# Designing an antibody against a Streptomyces DUF6303 protein

A glutamate projects from an alanine-rich helix on the target, a DUF6303 family protein from an unclassified Streptomyces. That helix, the neighbouring strands and a loop near the chain's end form the site.

Target sequence: MSGTIRAQLADCGGWHLYVVLPDTGGVWPQLVWPAGASAPTLAERDEALAALGYEIVPGAAWQWCETSDTPDDPSATVWLYASVTVRLVAGVAP

The binder is an antibody Fv with heavy (HC) and light (LC) chains, each numbered sequentially.

Starting design: VH: EVQLVESGGGLVQPGGSLRLSCAASGFTFSDYAMVWVRQAPGKGLEWVAFIVYDGSNKYYADTMKGRFTISRDNSKNTLYLQMNSLRAEDTAVYYCTRYPAGPSYDEVWGQGTLVTVSS VL: DIQMTQSPSSLSASVGDRVTITCSASSSVSYVYWYQQKPGKSPKPWIYRTSNLQSGVPSRFSGSGSGTDFTLTISSLQPEDFATYYCQHRYSVIWTFGQGTKVEIK

Here is the predicted structure of the unmutated complex.
């Protein structure tokens, strides 16, 4: 099963940008903005991903999604996140 | 206040080794990627190396590969550059800089440390 | 790999002059960064993402451009603006600098 790597952006008491690595069992790579700050711009997200060692796969774009802890419960809280396909930056200069 | 202070520069013979340090203060060092940049006397700026926040990935300019090693110790808030097999063309002021992340746009540079490689 | 070429390499100007420095990329880039450096000092971040002034940068400075061609403009040169200016591109983790433009007093 080949790993499509995703980065996500969510407001959890401040914007958090993180790379989803379920196989590691540890804390995922992430950057956190102060509470009350605006959502990072596309350029700011690119800089954050680079700082984590990742880049957006060519042709991929950020998509906003909604989710719930209990999807069958119509009264359950819904929260929003953005997601994009990423890859590790290659160790070779472009 | 955010500060980066480089140290460890000096006079060294060709073929020698030197380790530079960059002491960070005023911010959470382990949240940031770090960069080394150099400038030969009277010349322009040249990117040397990059290290991610936890040290797991490192990237080098082609001319430094195999001779220079970037590393970090997050418990000591310190960035390092190990320079081996030094050549006269490595003579430069070496700057550390914090890779800018997030909305702050605060890009921070140290004052630099001079490395002179001479017989 | 992308090359950044600045023009001119040096210029002489008088206080009050309008000064324009160009930075050309060998292929299209999304944005560039500008630095000011005075002799014996570290580079100072000056303009980020093509057109945004760093905190404390005077409003007489501006940046513009897209694709392969970018400019830094000083609308009315002041004595403290005599310095070397570098443009830079960032491709992921890699930084590529222009060779610099020295602005000197005429």
């Amino acid at each position: 099963m080949s790993g499509t790597i995703r980065a996500q952006l969510a407001d959890c008491g401040g914007w958090h940008l993180y790379v989803v690595l379920p196989d590691t069992g540890g804390v995922w790579p992430q950057l956190v903005w102060p509470a009350g700050a605006s959502a990072p711009t596309l350029a700011e997200r690119d800089e954050a991903l680079a700082a984590l060692g990742y880049e957006i796969v060519p042709g991929a774009a950020w998509q906003w999604c909604e989710t719930s802890d209990t999807p069958d419960d119509p009264s359950a809280t819904v929260w929003l996140y953005a997601s994009v396909t990423v890859r590790l930056v290659a160790g070779v200069a472009p | 206040e955010v500060q980066l202070v480089e140290s460890g520069g000096g006079l060294v013979q060709p073929g020698g080794s030197l380790r530079l340090s960059c002491a960070a203060s005023g911010f959470t060092f382990s949240d940031y990627a770090m960069v080394w940049v150099r400038q030969a006397p009277g010349k322009g700026l040249e990117w040397v190396a990059f290290i991610v926040y936890d040290g797991s990935n490192k990237y080098y300019a082609d001319t430094m590969k195999g001779r220079f090693t970037i590393s970090r110790d997050n418990s000591k808030n310190t960035l390092y550059l190990q320079m081996n097999s030094l050549r006269a063309e490595d003579t430069a002021v070496y700057y550390c800089t914090r890779y800018p992340a997030g909305p702050s746009y605060d890009e921070v540079w140290g004052q630099g440390t001079l490395v002179t490689v001479s017989s | 790999d992308i090359q950044m070429t600045q023009s001119p390499s040096s210029l002489s100007a008088s206080v009050g002059d309008r000064v324009t420095i160009t930075c050309s990329a060998s292929s299209s880039v999304s944005y560039v960064y500008w630095y000011q450096q005075k002799p014996g000092k570290s580079p100072k971040p000056w303009i980020y993402r093509t057109s945004n002034l760093q905190s404390g940068v005077p409003s007489r400075f501006s940046g513009s451009g897209s694709g392969t061609d970018f400019t830094l403009t000083i609308s009315s040169l002041q004595p403290e603006d005599f310095a070397t200016y570098y443009c830079q591109h960032r491709y992921s983790v890699i930084w590529t600098f222009g060779q610099g433009t020295k602005v000197e007093i005429k």

All structures and binding outcomes here are a computer model's predictions, not measurements. Each design is made from the current lead, the best so far, which at first is the starting design.

1. What happens on changing HC phenylalanine 50 to leucine and HC proline 103 to tyrosine? Phe50, in CDR-H2, grazes target Ala50 and Ala51, while Pro103, in CDR-H3, rests on target Trp33. Prediction: the design scores below the current lead and is dropped. It has no reliable pose, so contacts cannot show which substitution is responsible.

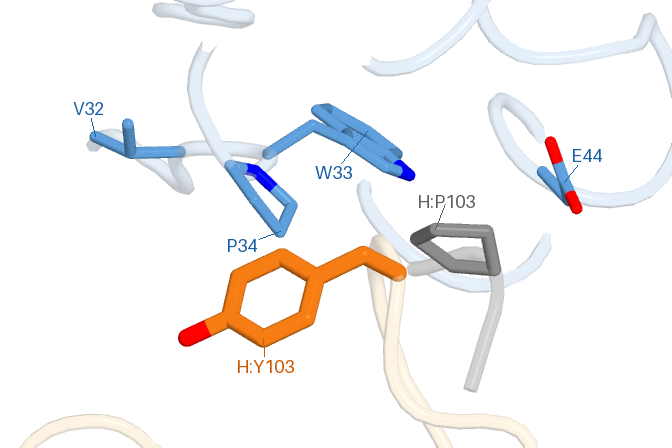
HC proline 103 to tyrosine, with the old side chain gray, the new one orange, and target Val32, Trp33, Pro34 and Glu44 blue. These views use one predicted model apiece and draw its polar contacts as dashes; the text counts only contacts that most of the models share.

2. What about HC valine 52 to threonine with HC proline 103 to leucine? Val52 lies against target Leu52, and Pro103 against target Trp33. Prediction: the modelled interaction gets weaker, and the lead stands. The binder cannot be placed with confidence. A hydroxyl may suit the nonpolar leucine poorly, but neither change is tested alone.

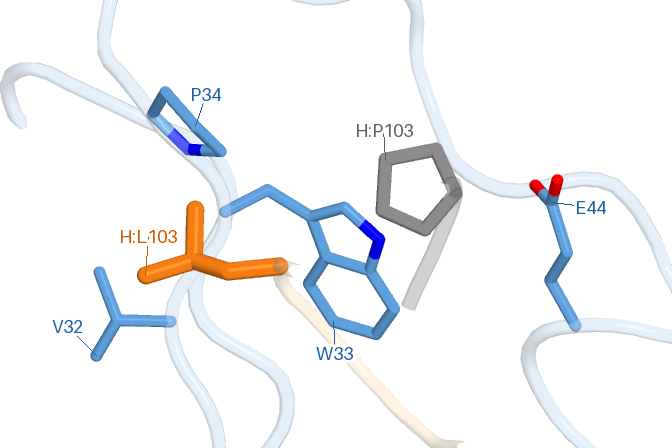
HC proline 103 to leucine, overlaid on the earlier pose, near target Trp33 and Pro34.

3. How does HC proline 103 to asparagine fare alongside LC tyrosine 91 to serine? The proline meets target Trp33, and the tyrosine, in CDR-L3, has no steady contact. Prediction: the design scores level with the current lead, which stays. Asn103 only brushes target Trp33 and Pro34, Ser91 finds no partner, and LC Ser92 loses its packing with target Val89. Neither original ring seems essential.

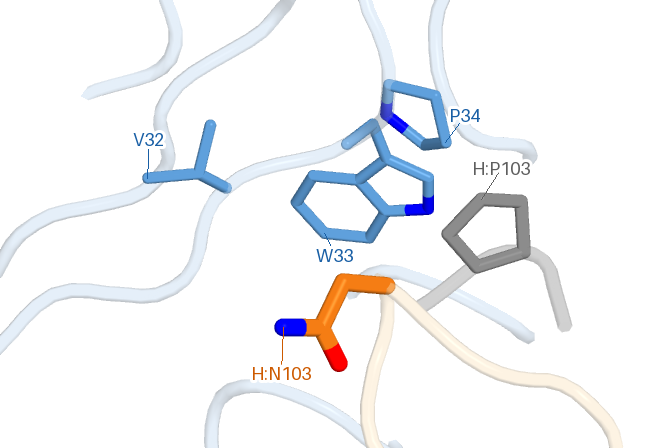
HC proline 103 to asparagine, the old binder overlaid on the new pose, near target Val32, Trp33 and Pro34.

4. What follows from changing LC isoleucine 94 to arginine? This CDR-L3 residue just reaches target Val92. Prediction: the design is predicted to bind more tightly and becomes the current lead. Arg94 lightly touches target Ala90, while LC Ser92 loses its packing with target Val89. These contacts do not explain the gain, though a polar side chain may suit the interface's edge.

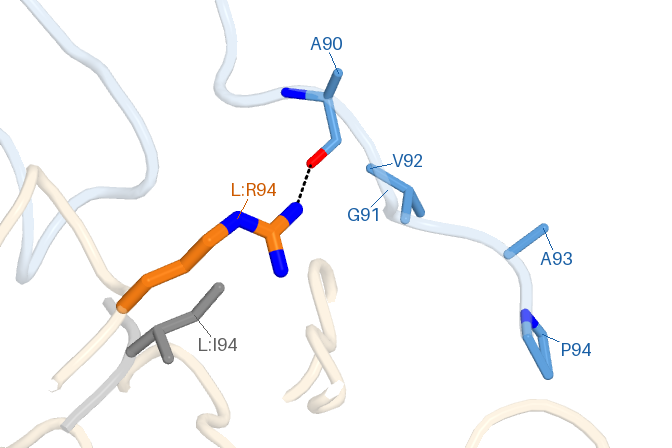
LC isoleucine 94 to arginine, beside the target loop from Ala90 to Pro94.

5. What if HC asparagine 57 to phenylalanine is paired with LC arginine 49 to valine? Asn57 skims target Leu52, Gly53 and Leu88. Arg49, in CDR-L2, leans on target Ala43 and forms salt bridges with target Glu44 and Glu47. Prediction: the predicted affinity decreases sharply, and the pair is discarded. No dependable pose emerges. Valine cannot pair with the glutamates, a likely cost, although the phenylalanine may contribute.

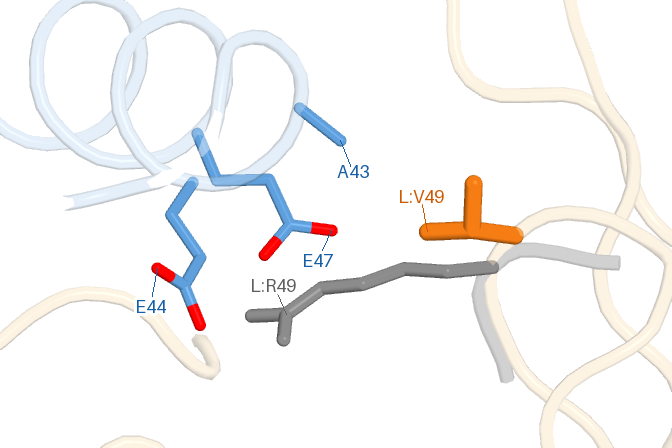
LC arginine 49 to valine, near target Ala43, Glu44 and Glu47.

6. What comes of LC tyrosine 31 to alanine with LC valine 93 to leucine? Tyr31, in CDR-L1, covers target Ala43 and hydrogen-bonds to its backbone and to target Asp46. Val93 sits against target Ala50 and Val89. Prediction: the design scores far below the current lead and is dropped. Its placement is uncertain. Alanine lacks tyrosine's ring and hydroxyl, and leucine may crowd valine's space; either could be responsible.

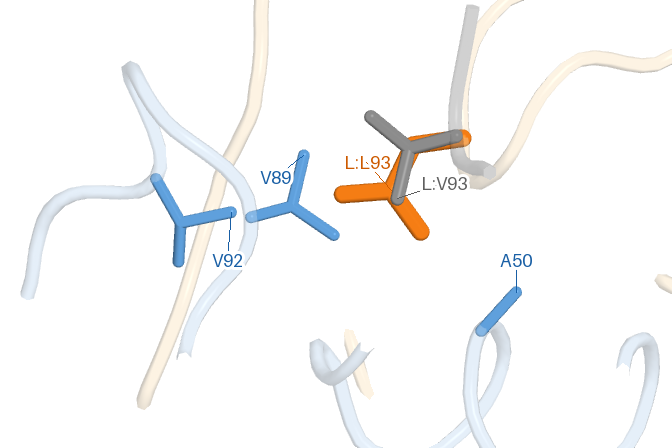
LC valine 93 to leucine, near target Ala50, Val89 and Val92.

7. What does HC asparagine 57 to arginine do alone? The asparagine, in CDR-H2, makes only glancing contact with target Leu52, Gly53 and Leu88. Prediction: the predicted effect is neutral, and the lead stays. Arg57 settles against target Leu88, suggesting that a long side chain fits but that this contact alone adds little.

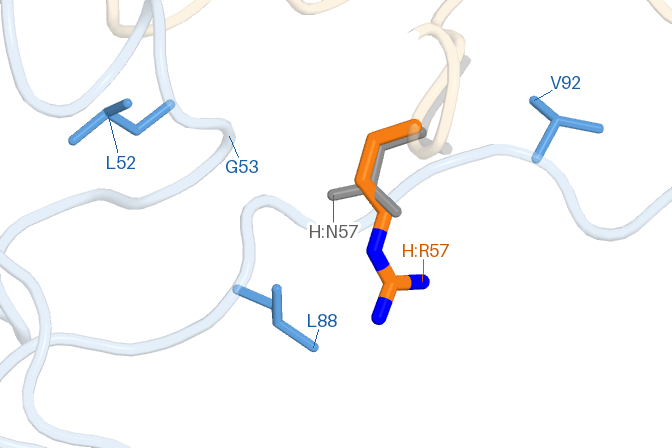
HC asparagine 57 to arginine, near target Leu52, Gly53, Leu88 and Val92.

8. How do HC tyrosine 53 to glutamate and HC tyrosine 59 to leucine fare together? Tyr53 contacts target Leu52. Tyr59 lies along target Val89, Ala90 and Gly91, hydrogen-bonding to the Val89 backbone. Prediction: the modelled interaction gets much weaker, so neither is kept. The pose is unresolved. Leucine's side chain cannot make that hydrogen bond, and glutamate brings charge to a nonpolar patch, so both are plausible costs.

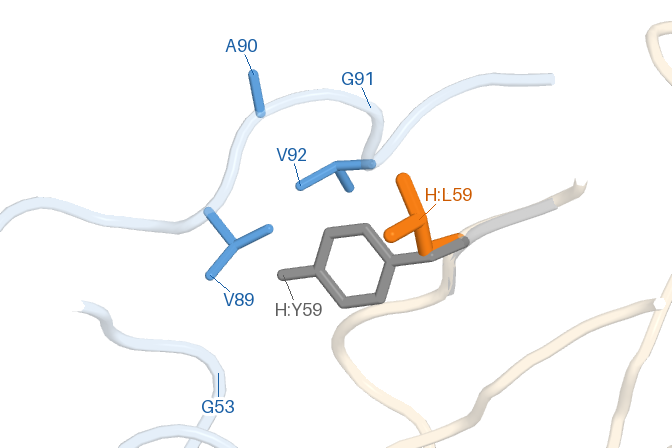
HC tyrosine 59 to leucine, overlaid on the earlier pose, near target Gly53 and Val89 to Val92.

9. What happens on changing LC arginine 94 to lysine? The arginine grazes target Ala90. Prediction: the predicted affinity is essentially unchanged, and arginine stays. Lys94 has no persistent target contact. The advantage over isoleucine may therefore come from positive charge or polarity more than from a particular contact.

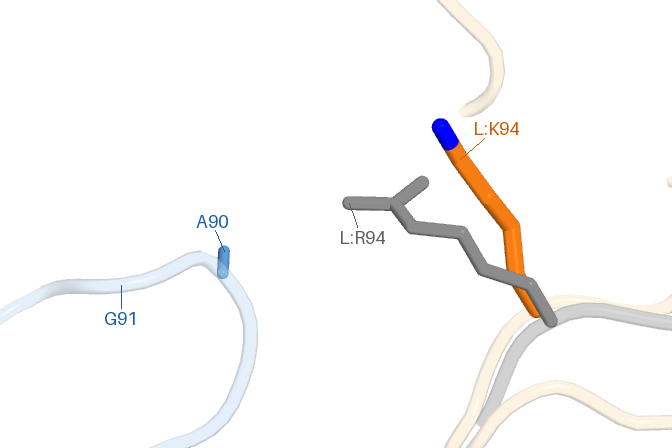
LC arginine 94 to lysine, near target Ala90 and Gly91.

10. What about HC alanine 33 to methionine? This CDR-H1 alanine sits against Ala51 on the target helix. Prediction: the design is predicted to bind far more weakly and is set aside. No trustworthy pose results. Where alanine meets alanine the backbones come close, probably leaving no room for methionine.

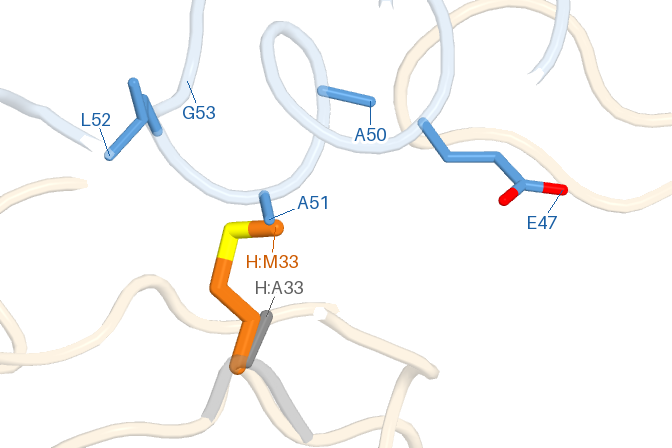
HC alanine 33 to methionine, overlaid on the earlier pose, near target Glu47, Ala50, Ala51 and Leu52.

11. How does HC asparagine 57 to aspartate fare? The asparagine brushes target Leu52, Gly53 and Leu88. Prediction: the predicted effect is strongly negative, and the lead stands. The binder finds no settled position. Aspartate is about asparagine's size and arginine is tolerated here, so negative charge beside these nonpolar residues, on an acidic target, is the likely problem.

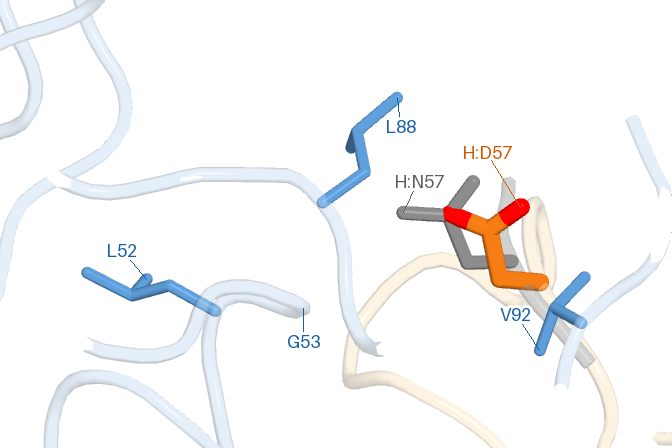
HC asparagine 57 to aspartate, near target Leu52, Gly53, Leu88 and Val92.

12. What follows from changing HC tyrosine 53 to leucine? The ring, in CDR-H2, rests on target Leu52. Prediction: the design scores far above the current lead and replaces it. Leu53 nestles against target Ala51 and Leu52, and its backbone hydrogen-bonds to that of Ala51. HC Phe50, Val52 and Ala101 gain packing with target Ala50, Ala51 and Glu47 respectively. Meanwhile HC Pro103 loses its packing with target Trp33, and LC Arg49 its salt bridge to target Glu44. The smaller hydrophobic side chain probably lets the heavy chain sit closer to the helix.

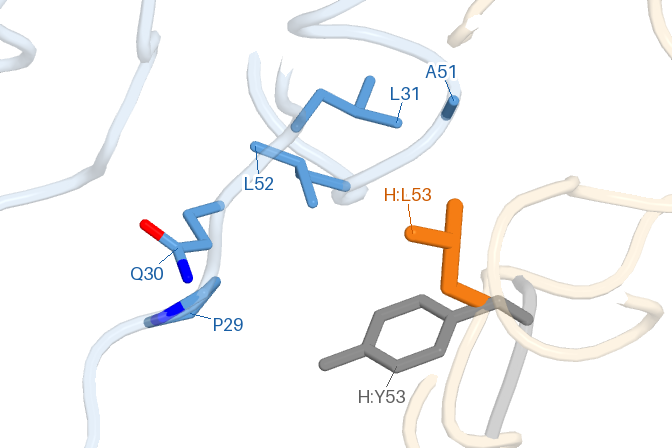
HC tyrosine 53 to leucine, near target Pro29, Gln30, Leu31, Ala51 and Leu52.

13. What if HC lysine 58 to isoleucine accompanies LC arginine 49 to asparagine? Lys58 skims target Gly91 and Val92, while Arg49 contacts target Ala43 and pairs with target Glu47. Prediction: the predicted affinity decreases greatly, and both are dropped. There is no reliable pose to inspect. Losing the salt bridge is a likely cause, as in design 5, though both designs carry another substitution.

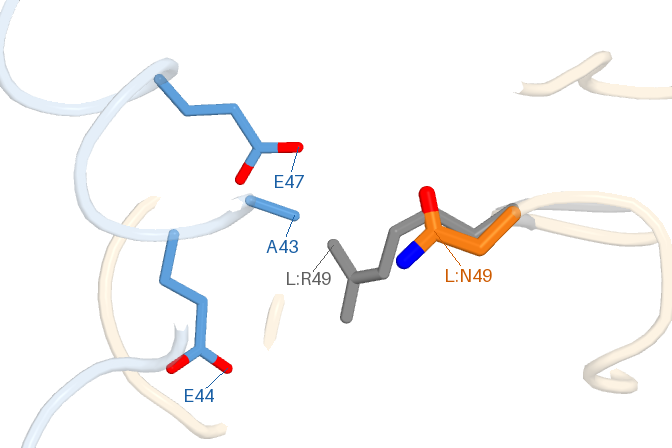
LC arginine 49 to asparagine, overlaid on the earlier pose, near target Ala43, Glu44 and Glu47.

14. What comes of HC asparagine 57 to tyrosine with LC tyrosine 91 to lysine? Asn57 now just reaches target Leu88, and Tyr91 has no steady partner. Prediction: the modelled interaction gets stronger, and both enter the current lead. Tyr57 hydrogen-bonds to target Tyr54 and packs against it and target Leu88 and Val92. HC Tyr59 gains a hydrogen bond to the target Gly53 backbone and trades packing with target Ala90 for Val92, while HC Phe50 loosens from target Ala50. Lys91 makes no lasting contact, so Tyr57 is the likelier contributor, though it is not tested alone.

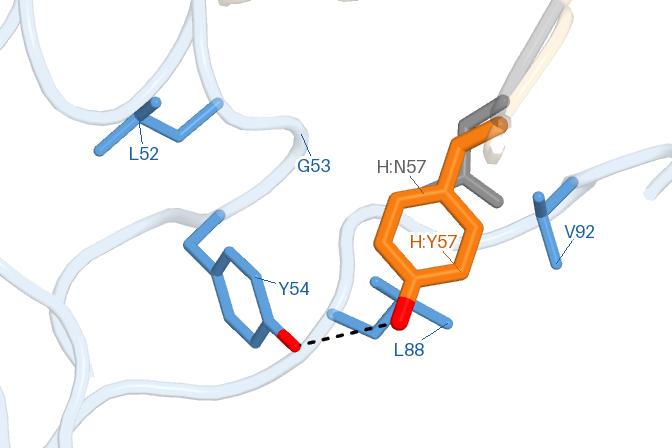
HC asparagine 57 to tyrosine, near target Tyr54, Leu88 and Val92.

15. What about HC aspartate 54 to asparagine with HC serine 56 to aspartate? Neither CDR-H2 residue steadily touches the target. Prediction: the predicted effect is positive, and this design becomes the current lead. The new residues also lack steady contacts, while HC Leu53 loses packing with target Leu31 and HC Tyr99 with target Ala50. The contacts leave the gain unexplained; moving the negative charge might alter the loop's shape.

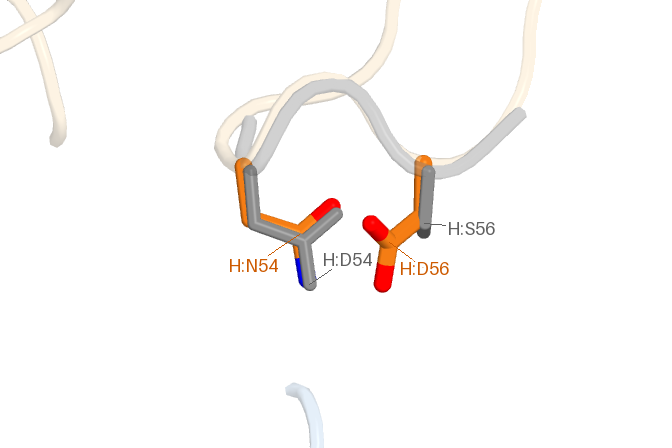
HC serine 56 to aspartate and HC aspartate 54 to asparagine, with no target residue close enough to draw.

16. How do LC tyrosine 33 to isoleucine and LC serine 92 to glutamate fare? Tyr33 hydrogen-bonds to target Glu47, and Ser92 grazes target Ala50, Tyr54, Glu55 and Val89. Prediction: the design scores far below the current lead and is discarded. Ile33 has no steady contact, and Glu92 presses against target Val89 and the like-charged Glu55. LC Tyr31 gains a hydrogen bond to target Glu47, and LC Arg49 bridges to target Glu44 but leaves Ala43. HC Tyr57 loses its hydrogen bond to target Tyr54. Repulsion and the lost bonds probably outweigh the new ones.

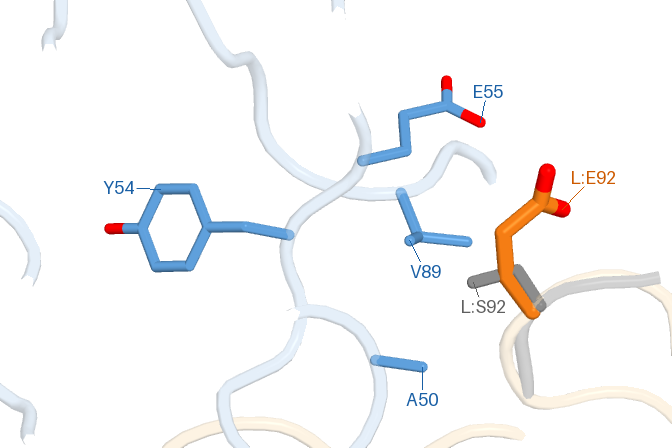
LC serine 92 to glutamate, near target Ala50, Tyr54, Glu55 and Val89.

17. What does HC glycine 102 to tyrosine do? The glycine, in CDR-H3, lightly touches target Leu31 and Trp33. Prediction: the design is predicted to bind more weakly, and glycine stays. Tyr102 hydrogen-bonds to the target Val32 backbone and lies along Val32, Trp33 and Pro34. HC Tyr99 and Tyr105 gain packing with target Ala50 and Glu47 respectively. However, HC Tyr57 loses its hold on target Tyr54, and HC Tyr59 its hydrogen bond to target Gly53. The added ring may shift the binder at the expense of CDR-H2.

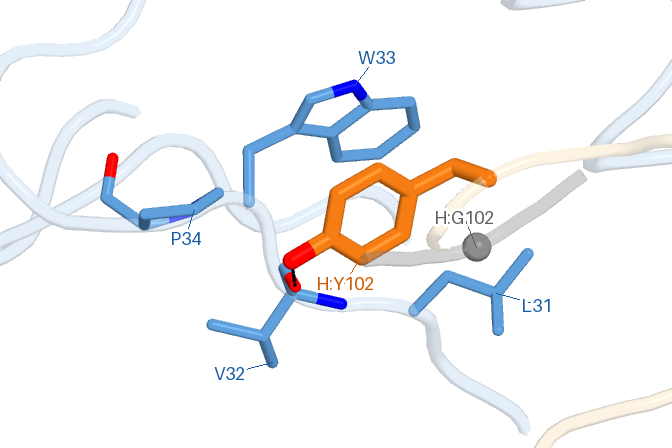
HC glycine 102 to tyrosine, near target Leu31, Val32, Trp33 and Pro34.

Design 15 is the best overall, scoring far above the start with a confidently predicted interface. It carries HC Leu53, Asn54, Asp56 and Tyr57, and LC Lys91 and Arg94.

Final design: VH: EVQLVESGGGLVQPGGSLRLSCAASGFTFSDYAMVWVRQAPGKGLEWVAFIVLNGDYKYYADTMKGRFTISRDNSKNTLYLQMNSLRAEDTAVYYCTRYPAGPSYDEVWGQGTLVTVSS VL: DIQMTQSPSSLSASVGDRVTITCSASSSVSYVYWYQQKPGKSPKPWIYRTSNLQSGVPSRFSGSGSGTDFTLTISSLQPEDFATYYCQHRKSVRWTFGQGTKVEIK

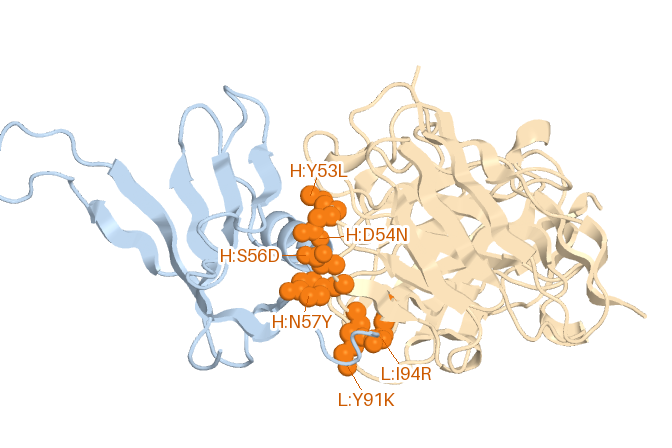
The whole final complex, with the target pale blue, the binder pale orange and side chains that differ from the start as orange spheres.

The predictions favor a close, nonpolar fit around target Ala50, Ala51 and Leu52, made by a small HC Ala33 and hydrophobic HC Phe50, Val52 and especially Leu53. They favor designs that keep a positive charge and a hydrogen-bond donor, LC Arg49 and Tyr33, beside target Glu47, with HC Tyr99 and LC Tyr31 packing along the helix. Around target Tyr54 and Leu88 to Val92, they favor tyrosines at HC 57 and 59, which combine packing with hydrogen bonds. LC Val93 packs nearby, and LC 94 suits arginine or lysine.

The predictions disfavor bulk at HC 33 or 102 and negative charge at HC 57. Paired substitutions suggest, less certainly, avoiding acidic residues at HC 53 and LC 92, and the loss of target Glu47's partners.